The target, an AMP-binding protein from Escherichia coli, has the sequence: MQHEYALDAQDVVLQKTPCSFDVSVWEFFWPLMVGARLVMAPPEAHRDPQQLQQLIAQHRITTMHFVPSMLAAFVAALDDDAAVANCAALRQVFCSGEALSCELASRYQALVTAPLHN

The starting design, a minibinder of 79 residues, has the sequence: MRKLEIVIPSEVRELIRDLEAIAKKHNVAARVLGETEDFIPFALSRPEGSSDDDLANAGIEFILSVLRGQAERAARRLQ

Here is the predicted structure of the unmutated complex.
């Protein structure tokens, strides 16, 4: 009980990270290890923050990964209450592959309650 | 672990054939769970009493197949 595990069988993981990063392998492997549901994003969805909002809402995505440049675009698109509400299923977001600025982390935290893990 | 669920966007429906072939190779059941306009939820499962290793290995092989295909398409674009 005292050990926290970020992912469990109730999670829904969105796979959208291009395969060229070693980190993308963990997006696939982690749900397999714990029995979580894996949802593969349509091609190029990682470039479209509004499509990502729709996917989160439609599939009740709990877990996602971003590189910081894509996280910045995602956060900028959270520009009204409906956009934020579309992301309500998120329970955790992982960020890696680039340096994450304090400014971007603060902008994320102002809009999304799900923890941002670096 | 009795089931692995993977939701595949209809734009890459051809991956269903890959999933079915991999499931047969690993002696796991493969099933479309219900198709929507844009998505195809797919499950790999084992009968009770079977080893979870076969299911995990089928899932891993499918993921490696997807990653390999994405890398090949990316390499062609650089040319």
């Amino acid at each position: 009980m005292q050990h926290e595990y970020a992912l469990d069988a109730q999670d829904v993981v969105l796979q959208k990270t291009p395969c060229s990063f070693d980190v993308s392998v963990w997006e696939f492997f982690w749900p397999l290890m714990v029995g979580a549901r894996l949802v593969m994003a349509p091609p190029e969805a990682h470039r479209d923050p509004q499509q990502l909002q729709q996917l989160i809402a439609q599939h009740r995505i709990t877990t996602m990964h971003f590189v910081p440049s894509m996280l910045a675009a995602f956060v900028a698109a959270l520009d009204d209450d409906a956009a934020v509400a579309n992301c309500a299923a998120l329970r955790q977001v992982f960020c890696s592959g680039e340096a994450l600025s304090c400014e971007l982390a603060s902008r994320y935290q102002a809009l999304v309650t799900a923890p941002l893990h670096n | 672990m009795r089931k692995l669920e993977i939701v595949i966007p209809s734009e890459v429906r051809e991956l269903i054939r890959d999933l079915e072939a991999i499931a047969k190779k690993h002696n796991v059941a493969a099933r479309v769970l219900g198709e929507t306009e844009d998505f195809i939820p797919f499950a790999l499962s084992r009968p009770e009493g079977s080893s979870d290793d076969d299911l995990a290995n089928a899932g891993i092989e499918f993921i490696l197949s997807v990653l390999r295909g994405q890398a090949e398409r990316a390499a062609r674009r650089l040319q």

The site combines a target strand, R37 to M40, with a hydrophobic helical surface formed by F28, F29, L32 and M33. The strand leads into a loop, A41 to P43, near the target's helical residues L55, Q58 and H59. The binder pairs its first strand with the target strand through backbone hydrogen bonds from E5 and V7, and lays its second helix across the hydrophobic surface. All structures and binding outcomes here are computed, and none has been checked by experiment. Each variant is made from, and compared with, the working design, meaning the best one found up to that point.

The first swap is F39→L, in the binder's third strand, where the phenylalanine lies against target P42, L55, Q58 and H59. The resulting binder is predicted to hold the target more loosely than the working design. Leucine keeps only H59, and binder I6 loses target M40. The smaller side chain probably cannot span the patch that the ring covers.

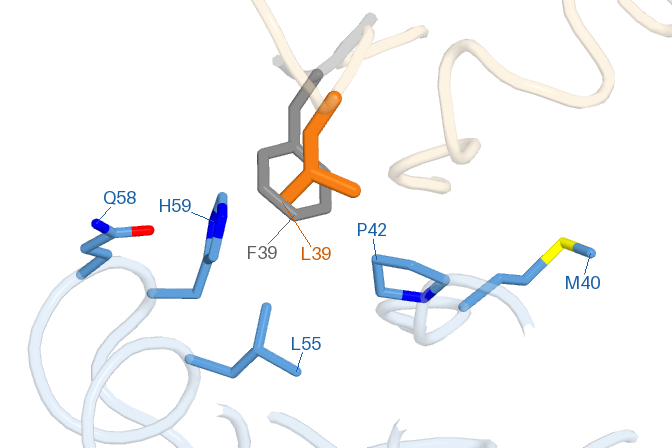
F39→L beside target M40, P42, L55, Q58 and H59, with the old side chain gray, the new one orange and target residues blue. Here and below, any dashes link polar atoms that lie close in one sampled model; the text counts only contacts that most of the models share.

I8→N alters a residue of the binder's first strand that only grazes target M40. In comparison to the working design, this variant shows a large loss of predicted affinity, and it cannot be placed reliably on the target. So faint a contact does not explain the loss; the isoleucine may instead support the binder's fold or the shape of its pairing strand.

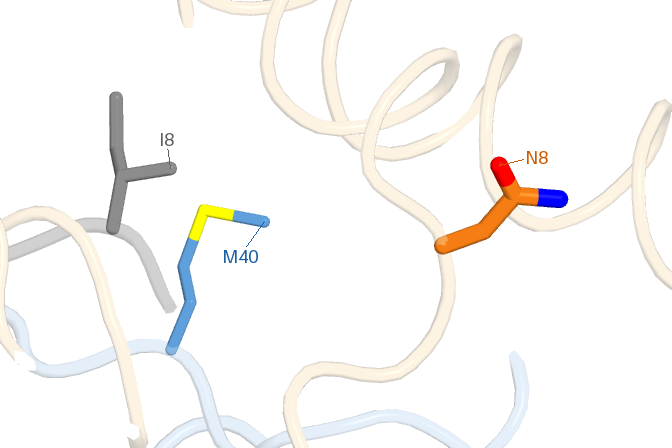
I8→N near target M40, overlaid on the working design's pose.

P9→K replaces the next residue of that strand, a proline resting on target M40, A41 and P42. According to the prediction, the variant binds far worse than the working design. Lysine retains only P42, and binder E11, L15 and F39 lose target P43, M40 and P42 respectively, although the second helix gains contact with the target strand. The compact, rigid proline plausibly seats this end of the interface.

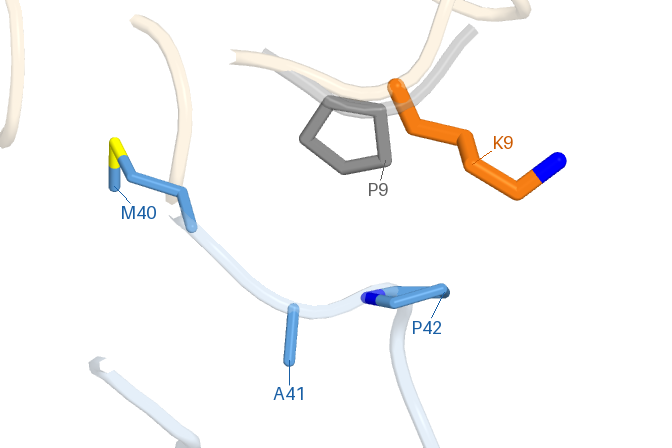
P9→K with target M40, A41 and P42.

F62→H + L67→R changes the binder's second helix, where F62 touches target M40 and L67 touches target F28. The computed call is no appreciable difference, and the working design stands. The binder shifts: H62 has no lasting partner, R67 reaches target P18 and M40, and binder R2 hydrogen-bonds to the backbone of target M33. The new contacts may offset those given up.

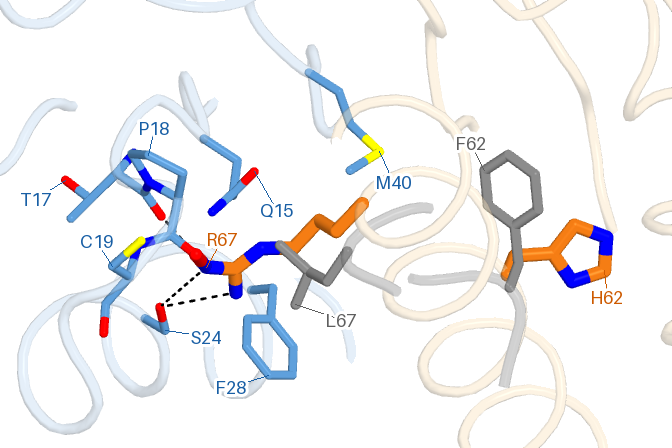
F62→H + L67→R near target P18, C19, F28 and M40, with the earlier binder overlaid on the variant's pose.

With I60→Y, a second-helix residue in contact with target F29 becomes aromatic. The result is modelled as about as tight a binder as the working design, and is not kept. Tyrosine still meets F29, while binder Q70 loses target C19. The larger ring appears to do much the same job as isoleucine.

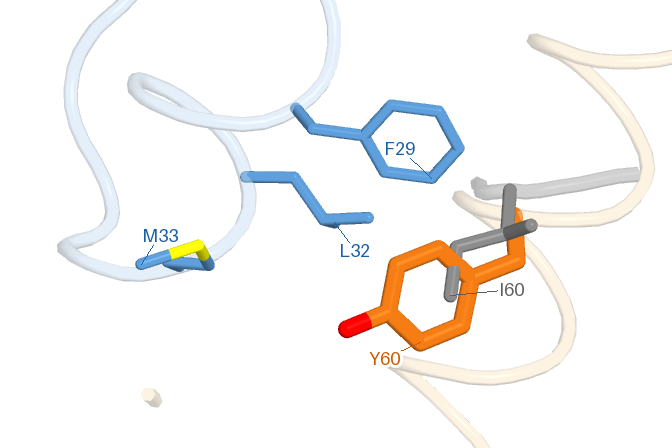
I60→Y with target F29, L32 and M33.

L4→Q + I63→A involves the binder's first strand, where L4 touches target L32, and its second helix, where I63 touches target F28 and L32. Relative to the working design, predicted affinity falls steeply, and no dependable binding arrangement emerges. Both swaps withdraw hydrophobic surface from around L32, a likely cause, but their shares cannot be separated.

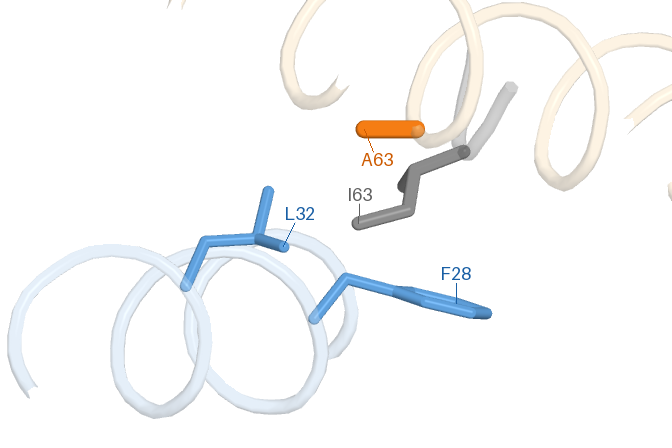
I63→A near target F28 and L32, overlaid on the working design's pose.

M1→F + I63→N revisits the binder residue lying against target F28 and L32, together with the terminal methionine beside target G35. The prediction has this variant binding worse than the working design. F1 finds no stable partner and N63 keeps only F28, while a salt bridge appears between binder R77 and target E44. A polar amide probably suits the hydrophobic surface poorly, though the terminal swap may also contribute.

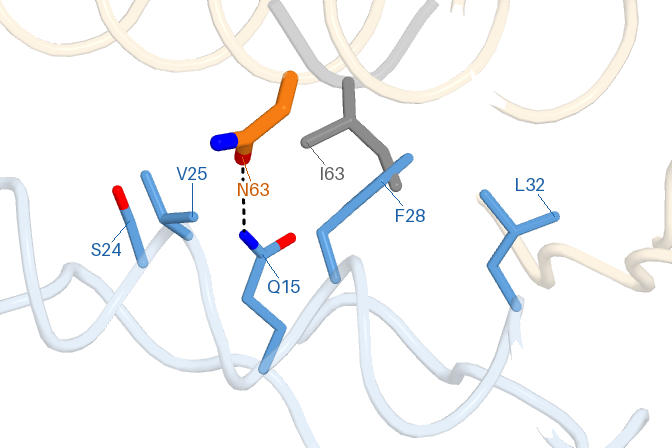
I63→N with target S24, V25, F28 and L32.

L4→Q + A71→L again replaces the binder leucine on target L32, and enlarges a second-helix alanine that just brushes target C19. The computed call is much worse, with the binder's position left uncertain. Having L4→Q in common with an earlier large loss casts suspicion on the glutamine, although neither variant tests it alone.

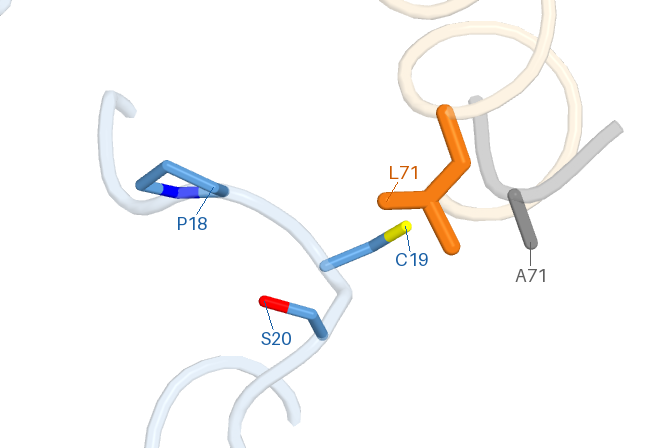
A71→L near target P18, C19 and S20, overlaid on the working design's pose.

Under evaluation next is M1→T + L4→P, at binder residues touching target G35 and L32 respectively. The product is predicted to be a far looser binder than the working design, and it has no well-defined placement. Proline lacks both leucine's reach and a backbone NH, so it may disturb the first strand as well as its packing. An effect of the threonine cannot be excluded.

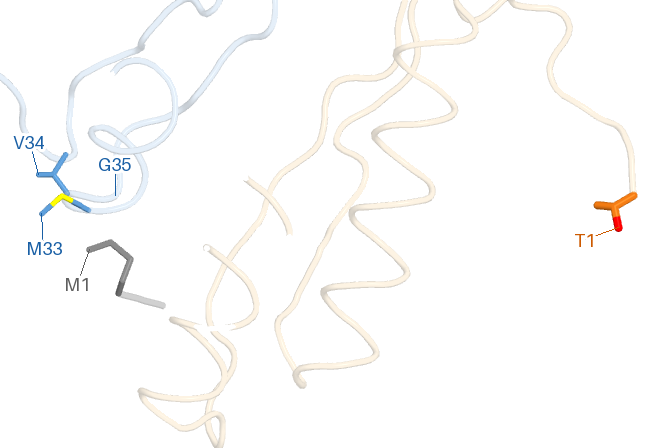
M1→T near target M33, V34 and G35, overlaid on the working design's pose.

L15→I moves the branch point of a side chain in the binder's first helix that touches target M40. Compared with the working design, the variant shows essentially no change in expected affinity, and it is not adopted. Binder I15 and F62 make no sustained contact with M40, but I63 and L67 now do. It seems that different binder residues can share the task of covering this methionine.

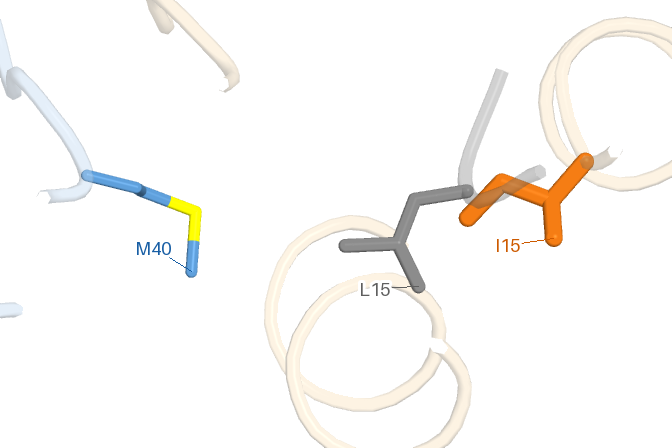
L15→I with target M40.

L67→V shortens a second-helix side chain lying against target F28. By the prediction, the variant binds about as well as the working design, which is retained. Valine only skims target M40, and the contacts of binder P9 with target A41 and binder Q70 with target C19 lapse. Together with the earlier arginine, this suggests that position 67 is tolerant.

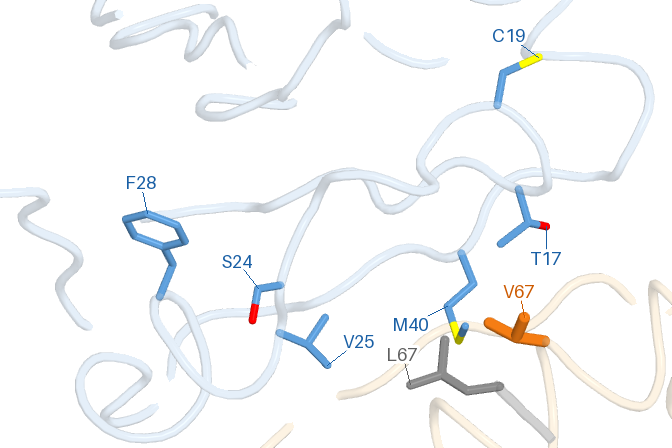
L67→V with target C19, V25, F28 and M40.

I63→V + L64→M changes neighbors in the second helix: I63 touches target F28 and L32, whereas L64 has no consistent target partner. The computed call is better, and both swaps enter the working design. V63 sits against target F28 and M40, and M64 lightly meets target F21. Binder L4, I6 and L67 gain target G35, L32 and M40 respectively, while L15 and F62 leave M40 and P9 leaves target A41. The hydrophobic face may settle into a closer fit, but neither swap can be credited alone.

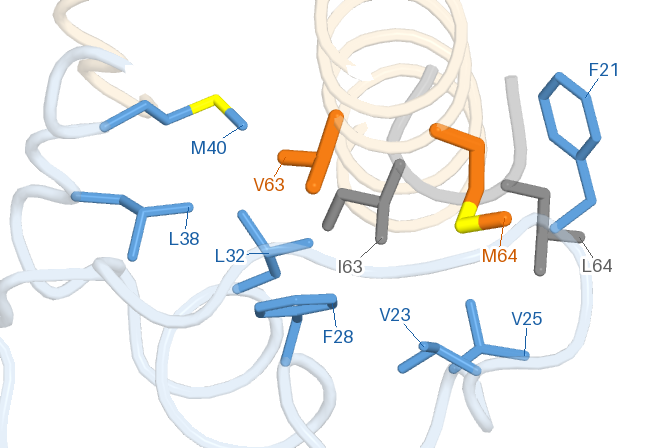
I63→V + L64→M with target F21, F28, L32 and M40.

On this new background, L4→S + F39→W replaces the binder leucine touching target L32 and G35 and the phenylalanine touching target P42, L55 and H59. The resulting binder is expected to be much looser than the working design, and no trustworthy complex is obtained. A small polar serine fits the pattern of losses at position 4, although tryptophan could also be too bulky for its patch.

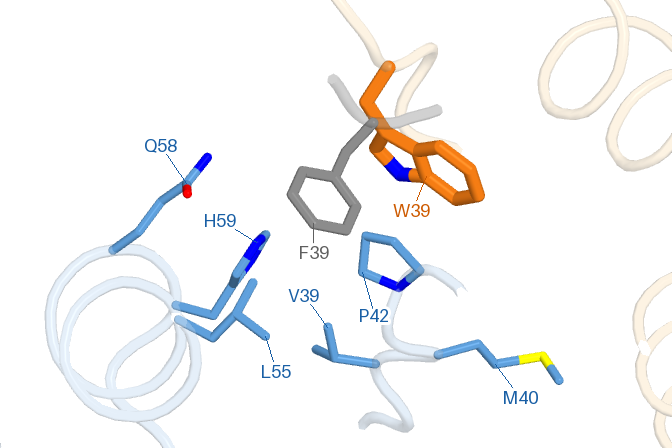
F39→W near target P42, L55, Q58 and H59, overlaid on the working design's pose.

P9→I + R68→L exchanges the binder proline, now against target M40 and P42, and a second-helix arginine with no regular target contact. In comparison to the working design, the variant shows a large drop in computed affinity. I9 touches target V39, P42, L55 and H59 and forms a backbone hydrogen bond with M40, while L68 stays unengaged. However, binder F39 loses P42 and L55, and binder E11 loses target P43. Isoleucine may be gaining contacts at its neighbors' expense. The similar disturbance after P9→K points to removal of the proline, though R68→L is not tested separately.

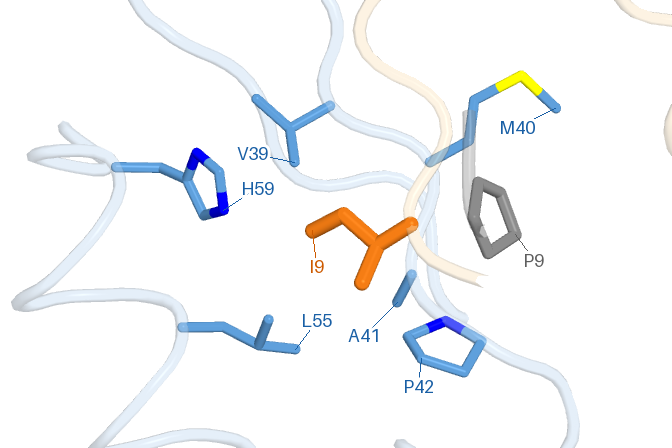
P9→I with target V39, M40, P42, L55 and H59.

A56→I enlarges a second-helix residue that scarcely reaches target L32 and M33. According to the prediction, the variant binds better than the working design, and the swap is carried forward. Isoleucine rests against M33, although binder I60 loses contact with L32. The added hydrophobic bulk probably fills space that alanine leaves open.

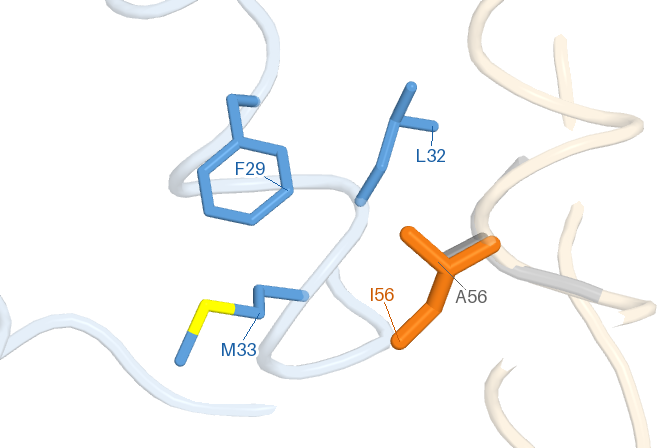
A56→I with target F29, L32 and M33.

E11→D shortens an acidic residue in a binder loop next to target P43. The computed call is no real difference, so glutamate stays. Aspartate preserves both the charge and the P43 contact, which suggests that exact length matters little here.

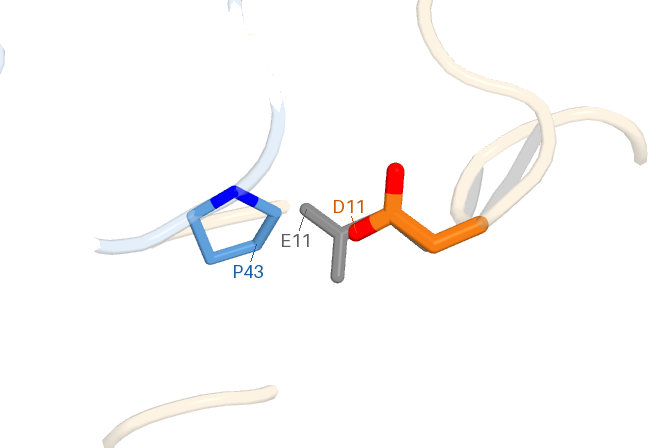
E11→D with target P43.

E11→I gives the same loop position, beside target P43, a branched hydrophobic side chain. This binder is predicted to be far looser than the working design. The P43 contact survives, but binder I6 loses target L32 and M40, binder V63 trades M40 for target F29, and binder F62 regains M40. The local contact does not account for the loss. Since aspartate is tolerated, the loop may need an acidic or at least polar residue to keep the nearby strand in place.

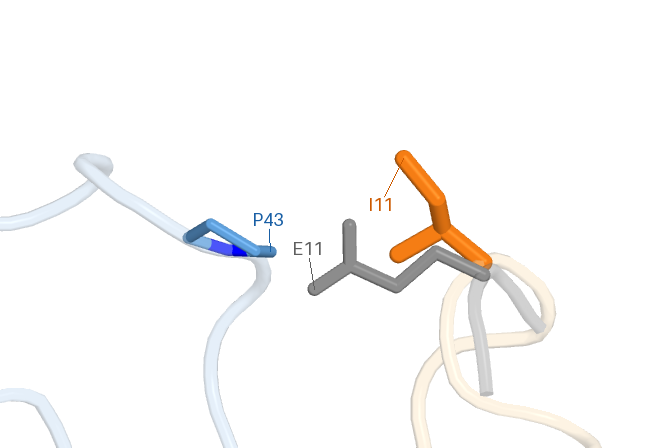
E11→I with target P43.

E5→P + M64→F affects both the first strand and the second helix. Binder E5 forms a salt bridge with target R37 and a backbone hydrogen bond with target L38, while binder M64 now lies against target F28. Against the working design, the variant shows a large loss of predicted affinity, and its position on the target is unresolved. Proline removes the charge and cannot donate a backbone hydrogen bond, which probably undermines strand pairing, though crowding by phenylalanine remains possible.

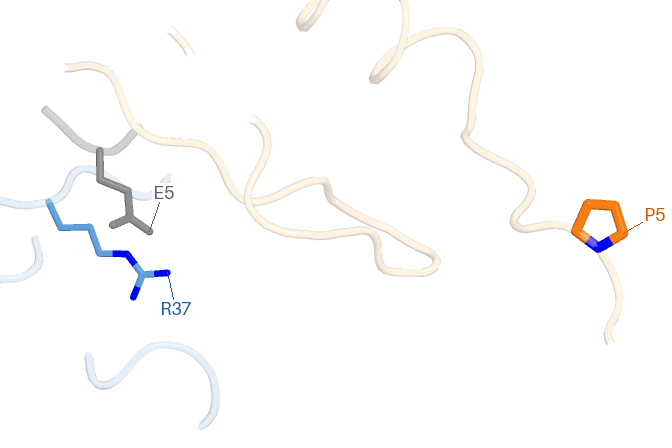
E5→P near target R37, overlaid on the working design's pose.

The best design overall carries A56→I + I63→V + L64→M. It is predicted to bind far better than the starting design, and its interface is modelled with confidence.

Its sequence is: MRKLEIVIPSEVRELIRDLEAIAKKHNVAARVLGETEDFIPFALSRPEGSSDDDLINAGIEFVMSVLRGQAERAARRLQ

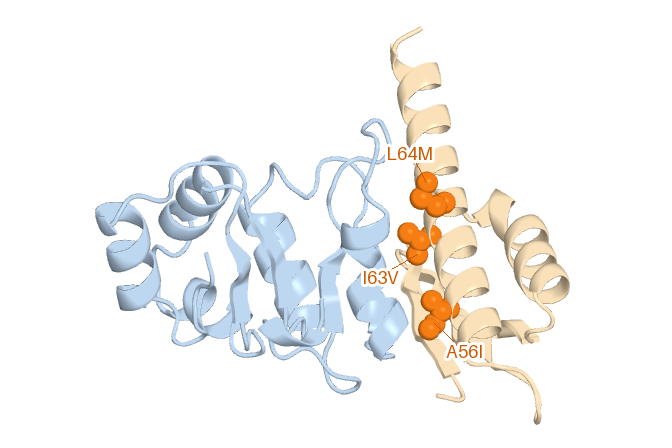
The whole final complex, with the target pale blue, the binder pale orange and the side chains that differ from the start as orange spheres.

Against this target, the predictions favor a binder strand whose E5 and V7 pair with the backbone of target L38 and M40, with the glutamate also meeting target R37. They favor keeping leucine at binder position 4 against target L32, although that evidence comes from paired swaps, along with isoleucine at 8 and proline at 9. An acidic residue suits binder position 11, and phenylalanine at 39 covers the target patch around P42, L55, Q58 and H59 better than leucine does.

On the binder's second helix, the predictions favor hydrophobic side chains sized to the surface: isoleucine at 56 against target M33, and valine at 63 together with methionine at 64 around target F28. Binder positions 15, 60, 62 and 67 tolerate the replacements tried, without predicted gain. The changes to avoid appear to be polar residues at 4, 8 or 63, new prolines in the pairing strand, removal of the proline at 9, and a hydrophobic residue such as isoleucine at 11.